A valine just ahead of the target's glycine-tipped tail is the landmark of this site, with aromatic and polar side chains of the binder gathered around it. The target is a MoaD family protein from the TACK group, and the binder is a 92-residue minibinder.

Target sequence: MKVKVEYIGHIRNVIGSVKEEEVEIRDNSSIADLLMFLSEKYGEPFKNAIYEKKGTDVKSNYIVTVNGYLLNQLKGIETKLKNGDHVVLLPIVSGG

Starting binder: PTLREQFAEFSANQLAKMAGVYIAMALGIARAVVRRLDESDDEDNEDATFRIEVYDKNGNVVTFELKNKQQLIELLERYHGRMMAARRAAAQ

This is the structural model for those sequences.
């Protein structure tokens, strides 16, 4: 299946100024599976940008959405993706 | 840097995506959508116009428009504190 991934903010610099891309992954893949695939594609710079140092938890200053819905409104990182889904990775701006 | 300075580093397209998510988090709603109206294909434009659609829990839609990028930054600043408070509560 194919999904579209959109990158917002500094992560674009980490992955070579990619704004969005179409990603082909196995049917029945979850958000966790997608992030692992992207981690393999882009390596440690991607992993360091989006995961906490321990394990596979997404950093607290990043948001993931699927078709405009927050993961906490779905099944979290185990949310299953469908063909044509639009995934957005975007940062939380902290005050100065 | 201030919130305004940080938001100013993002393009109009990026701010639109961030705003939709920040509003949804701040209001505790399923969805808010922010899109460019000006039909330009540029990534960034100070004079970009935006439509904001806010979906309440009953499925009703409140729609309004912004006249430029600065108004969108001001909107993001207005919702930022509530968004952060909502995120802290969700993290438990």

All structures and binding effects here are model predictions, and experiments might show something different.

That valine is target V93. At the start, binder Q6, F7 and F10 rest against it, while binder Y22 and H80 hydrogen-bond to its backbone. Nearby, binder M18, V21 and M25 cover a hydrophobic patch made of target I8, I63, L70 and L90. Each step makes one mutation in the parent sequence, the best design so far, and is compared with it.

## Methionine at 87

What happens when R87M takes a positive charge off the binder's third helix? Predicted binding stays about the same, and the parent sequence stands. Arginine hydrogen-bonds to the backbone of target S60 and leans on target I92, whereas methionine keeps only the I92 contact. Either that bond matters little or new packing elsewhere, such as binder R31 against target G68 and Y69, compensates.

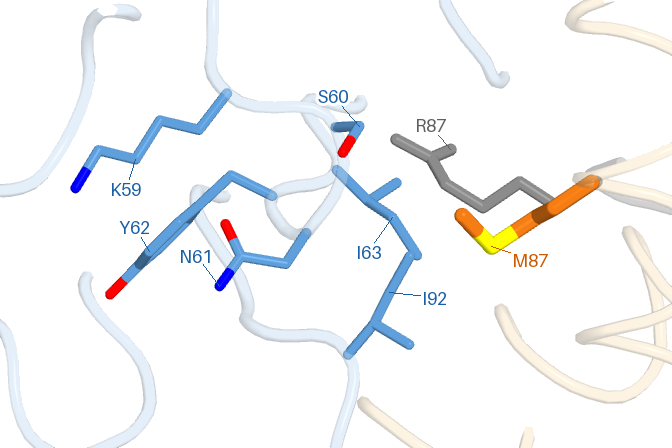
R87M near target S60 and I92, with the old side chain gray, the new one orange and target residues blue. Dashes in these pictures mark polar contacts in a single prediction; the text follows the consensus of the predictions, so the two can differ.

## Leucine at 21

How does the hydrophobic patch respond to V21L in the second helix? The variant is a poorer predicted binder and is set aside. Leucine retains valine's contacts with target I63 and L90 and also reaches T65. It may crowd a space that valine already fills, so touching more need not mean fitting better.

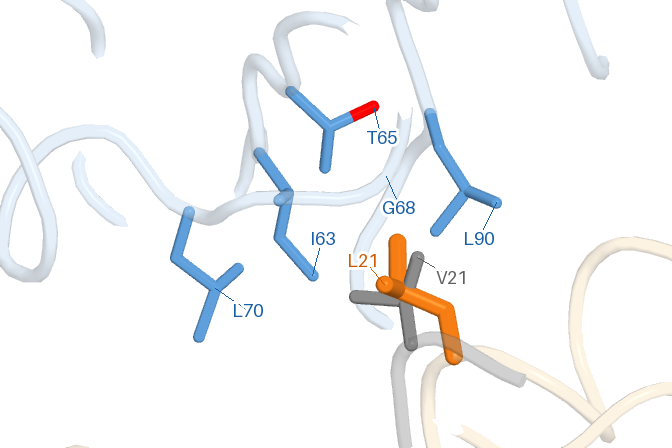
V21L beside target I63, T65 and L90.

## Aspartate at 43

Does it matter if E43D shortens an acidic side chain in a binder loop? The mutation is predicted to be tolerated, but brings no gain and is not kept. Glutamate's salt bridge with target R12 gives way to one between aspartate and target K19, plausibly an even trade.

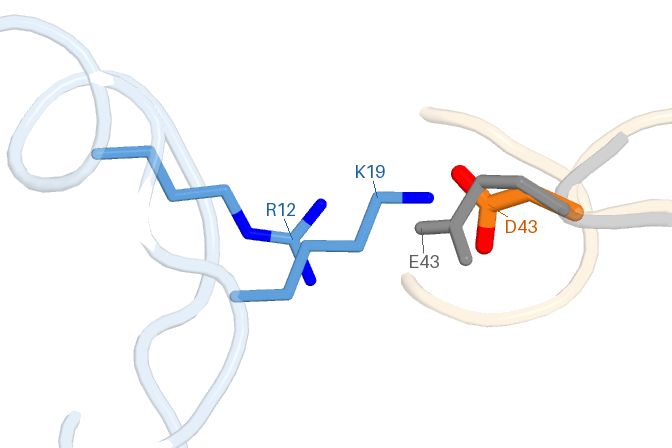
E43D with target R12 and K19.

## Histidine at 18

What does M18H do in the second helix? The variant is predicted to bind far worse and is dropped. Methionine lies against target I8 and L90, but with histidine the binder cannot be placed reliably, so its new contacts are unknown. A rigid, polar ring is probably a poor substitute for a flexible, greasy chain here.

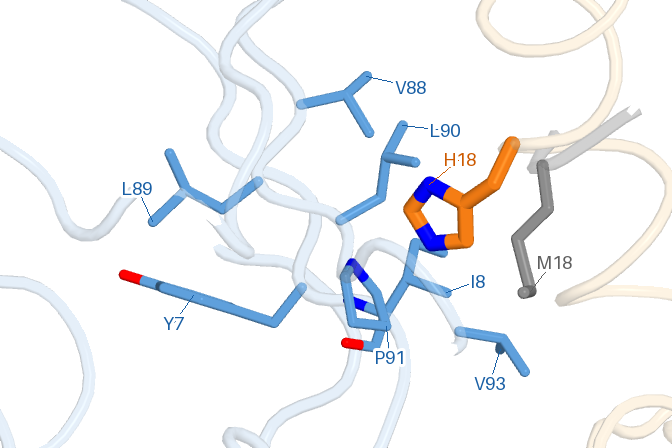
M18H laid onto the earlier design's pose, near target I8, L90 and P91.

## Leucine at 30

What if A30L enlarges a side chain on the binder's first strand? The modelled interface deteriorates sharply, and alanine stays. Alanine only grazes target Q73, and the leucine variant has no trustworthy bound arrangement to inspect. Lack of room is a reasonable guess, since a residue with little contact can still sit in a tight spot.

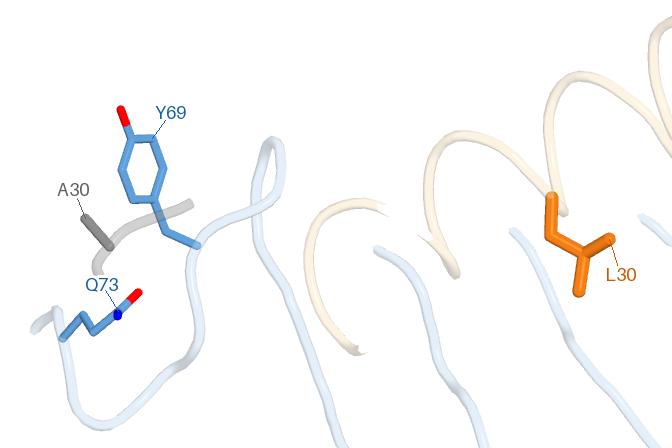
A30L superimposed on the earlier design's pose, beside target Y69 and Q73.

## Tyrosine at 43

Can an aromatic ring stand in for the loop's acid, as in E43Y? Predicted binding is essentially unchanged, so glutamate remains. The salt bridge to target R12 is lost, and tyrosine lies against target K19. Contacts gained elsewhere may offset the loss: binder Y22, A30 and R31 engage target I92, Q73 and N67, respectively.

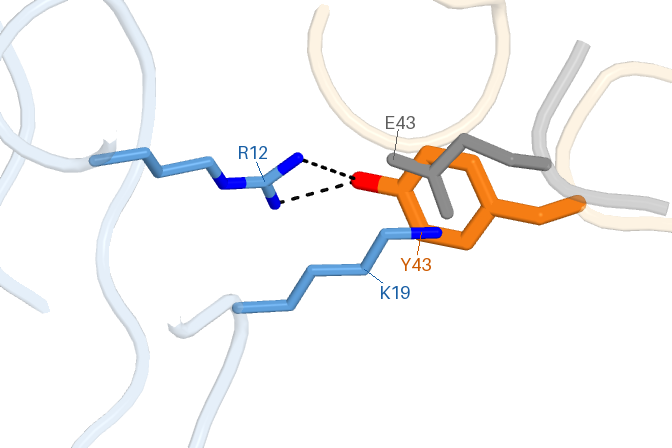
E43Y alongside target R12 and K19.

## Leucine at 1

How much does P1L, at the very start of the binder, change things? The variant is neither a better nor a poorer predicted binder, and it is left behind. Proline and leucine both merely brush target G96, which probably leaves little to gain or lose.

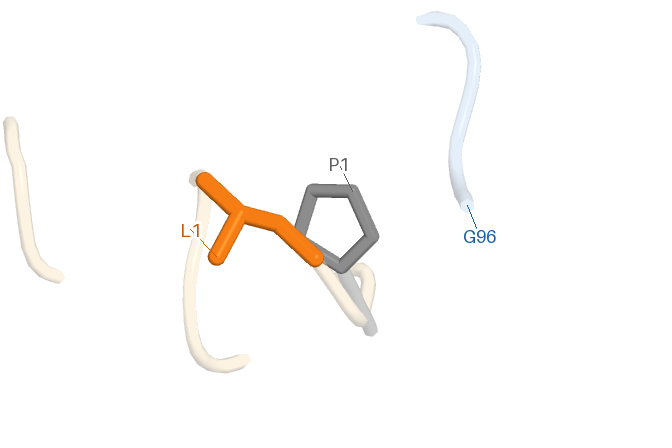
P1L near target G96.

## Asparagine at 3

What comes of putting a polar amide in the first helix with L3N? The modelled interface holds about level, and the parent sequence stays. Leucine rests on target G95, while asparagine meets target V93 instead. One modest contact with the tail seems to replace another.

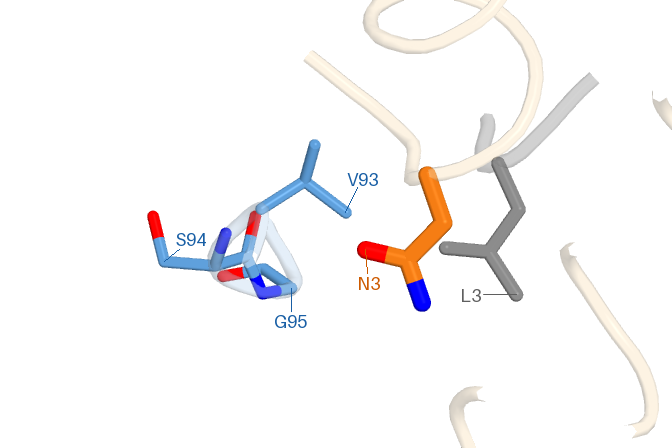
L3N beside target V93, S94 and G95.

## Lysine at 87

Is one positive charge equivalent to another when R87K alters the third helix? Lysine gives a better predicted binder, and R87K enters the parent sequence. It preserves arginine's hydrogen bond to the target S60 backbone and its contact with I92, and it also nestles against S60.

Elsewhere, binder Y22 gains contact with target I92 as binder M84 loses it, binder A30 meets target Q73, and binder R31 hydrogen-bonds to the backbone of target N67. These shifts also occur in neutral variants, so the likelier explanation is local. The slimmer lysine may fit S60 more closely while keeping the bond that methionine cannot make.

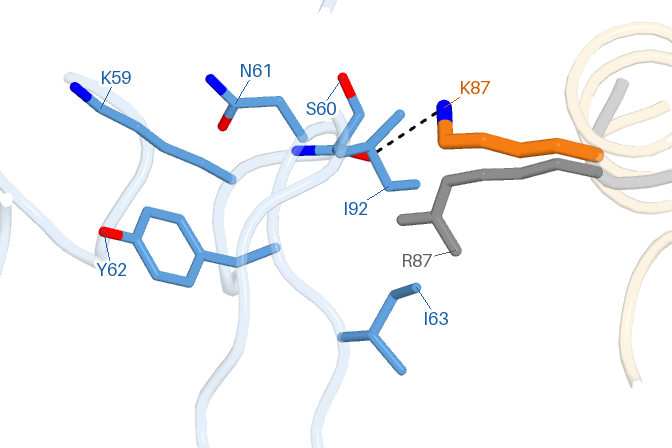
R87K with target S60, N61 and I92.

## Tyrosine at 80

What follows when H80Y places a longer aromatic side chain in the third helix? The modelled interface improves, and the mutation is carried forward. Histidine hydrogen-bonds to the backbone of target V93, whereas tyrosine bonds to the backbones of both V93 and G95 and lies against both residues. Glycine has no side chain to grip, so a ring tipped with a hydroxyl plausibly suits this exposed stretch of backbone.

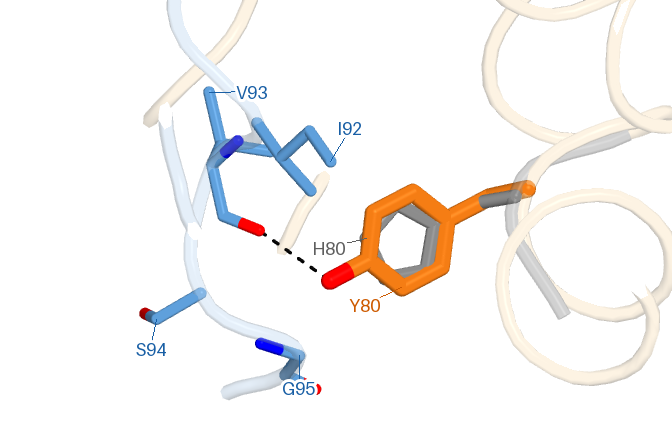
H80Y beside the target tail from I92 to G95.

## Proline at 30

How does the first strand take A30P? The mutation is predicted to be tolerated, with no advantage, and is not adopted. In the current parent sequence, alanine makes a backbone-to-backbone hydrogen bond with target L70 and touches target Q73, and proline does both. Its compact ring may fit where the longer, branched leucine apparently does not.

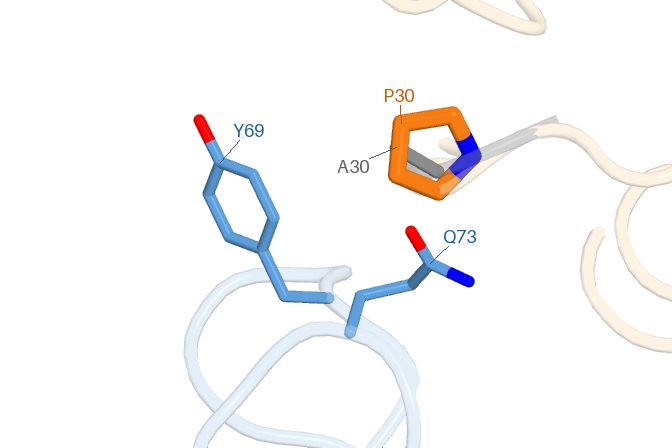
A30P near target Y69 and Q73.

## Arginine at 29

What about I29R, which swaps a hydrophobic residue for a charged one in the adjoining binder loop? It is predicted to be advantageous and joins the parent sequence. Isoleucine scarcely reaches target L70, and arginine only skims L70 and Q73, so the contacts do not explain the gain. A charged side chain may simply suit a position that buries little against the target.

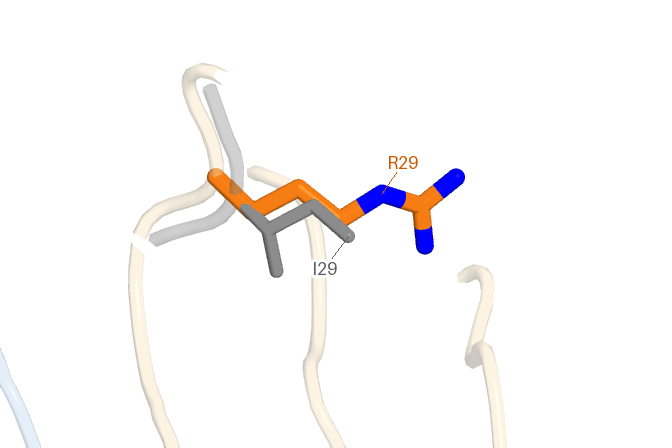
I29R, with no target residue close enough to be drawn.

## Threonine at 32

Does A32T, bringing a residue common in strands, make a difference to the first strand? Predicted binding hardly moves, and alanine is retained. Either residue pairs its backbone with that of target G68 through a hydrogen bond. The side chain takes no part in that bond, which may explain the indifference.

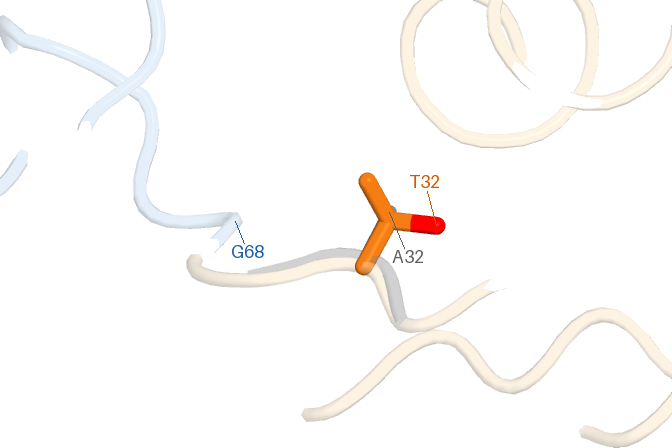
A32T next to target G68.

## Glutamate at 14

What is a negative charge worth when Q14E adds it to the second helix? The variant is predicted to bind about as well as the parent sequence, which keeps glutamine. Both residues contact target I8 and R12 and hydrogen-bond to the backbone of target G9. Glutamate adds a salt bridge with R12, but the cost of drawing charges away from water may cancel the benefit.

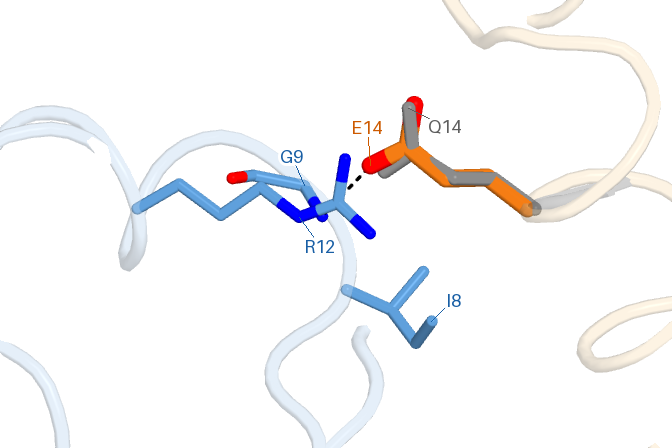
Q14E with target I8, G9 and R12.

## Arginine at 83

Can one long side chain replace another in the third helix, through M83R? The result is a much poorer predicted binder, and methionine stays. Arginine still touches target I92, as methionine does, but binder K87 loses its contact with I92 and binder Q6 no longer rests against target V93. A charge beside the hydrophobic isoleucine probably unsettles the wider hold on the tail.

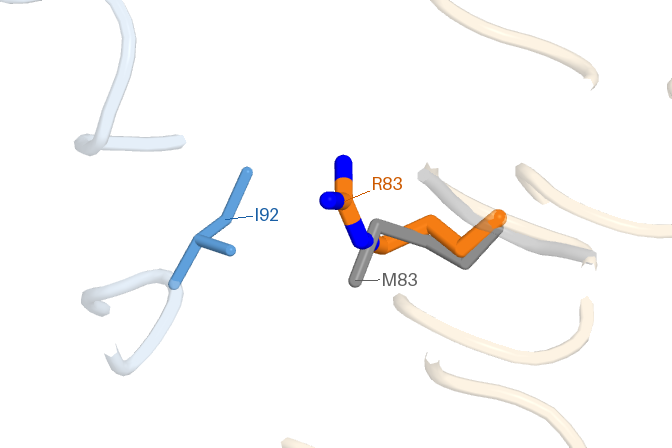
M83R beside target I92.

## Tyrosine at 10

What does an added hydroxyl do in F10Y, in the loop between the first two helices? The modelled interface fares about the same, and the mutation is not taken up. Phenylalanine contacts target I8, G9, P91 and V93, and tyrosine keeps all but I8. The shared aromatic ring seems to do most of the work.

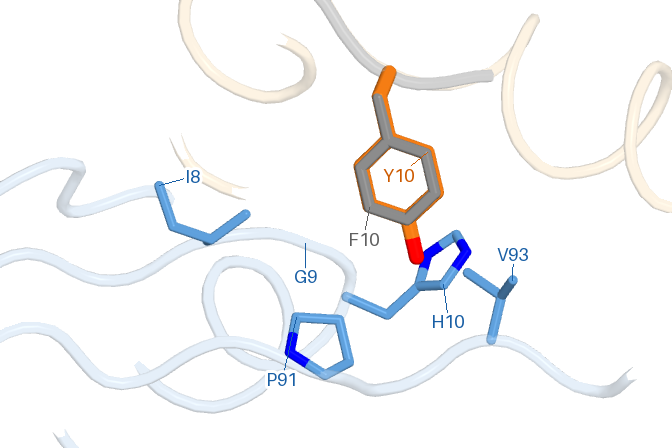
F10Y among target I8, G9, P91 and V93.

## Arginine at 17

Does the form of the positive charge matter in the second helix, with K17R? The exchange is predicted to be neutral, so lysine remains. Both side chains form a salt bridge with target E6 and touch target I8. Arginine also lies against E6, which apparently adds little once the charges are paired.

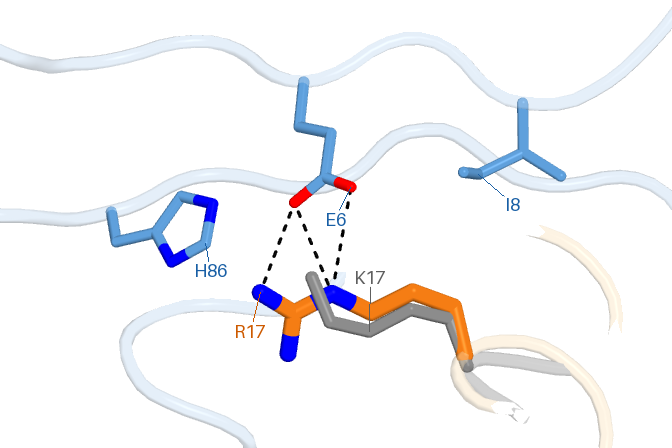
K17R with target E6, I8 and H86.

## What the target wants

The best design overall carries I29R+H80Y+R87K and is predicted to bind far better than the start, with a confidently modelled interface.

Final binder: PTLREQFAEFSANQLAKMAGVYIAMALGRARAVVRRLDESDDEDNEDATFRIEVYDKNGNVVTFELKNKQQLIELLERYYGRMMAAKRAAAQ

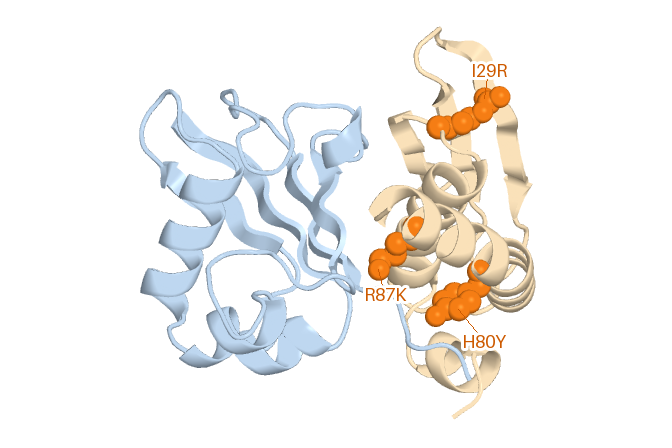
The whole final complex, with the target pale blue, the binder pale orange and the side chains that differ from the start as orange spheres.

Along the target's tail, the predictions favor hydrophobic packing combined with hydrogen bonds to the backbone. Binder F7 and an aromatic ring at 10 cover target V93, while binder Q6, Y22 and Y80 bond to the main chain, with tyrosine preferred over histidine at 80. Beside target I92, they favor an uncharged methionine at binder position 83 and a lysine at 87 that also reaches target S60.

Over the hydrophobic patch, the favored binder keeps a flexible M18 and a compact V21, alongside M25. Its strand residues 30 and 32 pair with the backbone of target L70 and G68, and position 30 is best kept small, as alanine or proline. The rim is more permissive: binder position 17 accepts lysine or arginine opposite target E6, positions 14 and 43 tolerate the alternatives tried, and arginine is preferred to isoleucine at 29 for reasons the contacts leave open.

The mutations to avoid, according to the predictions, are those that bring histidine to 18, arginine to 83, or leucine to 21 or 30. Together they suggest keeping polarity out of the main hydrophobic contacts and extra bulk out of the close-fitting ones.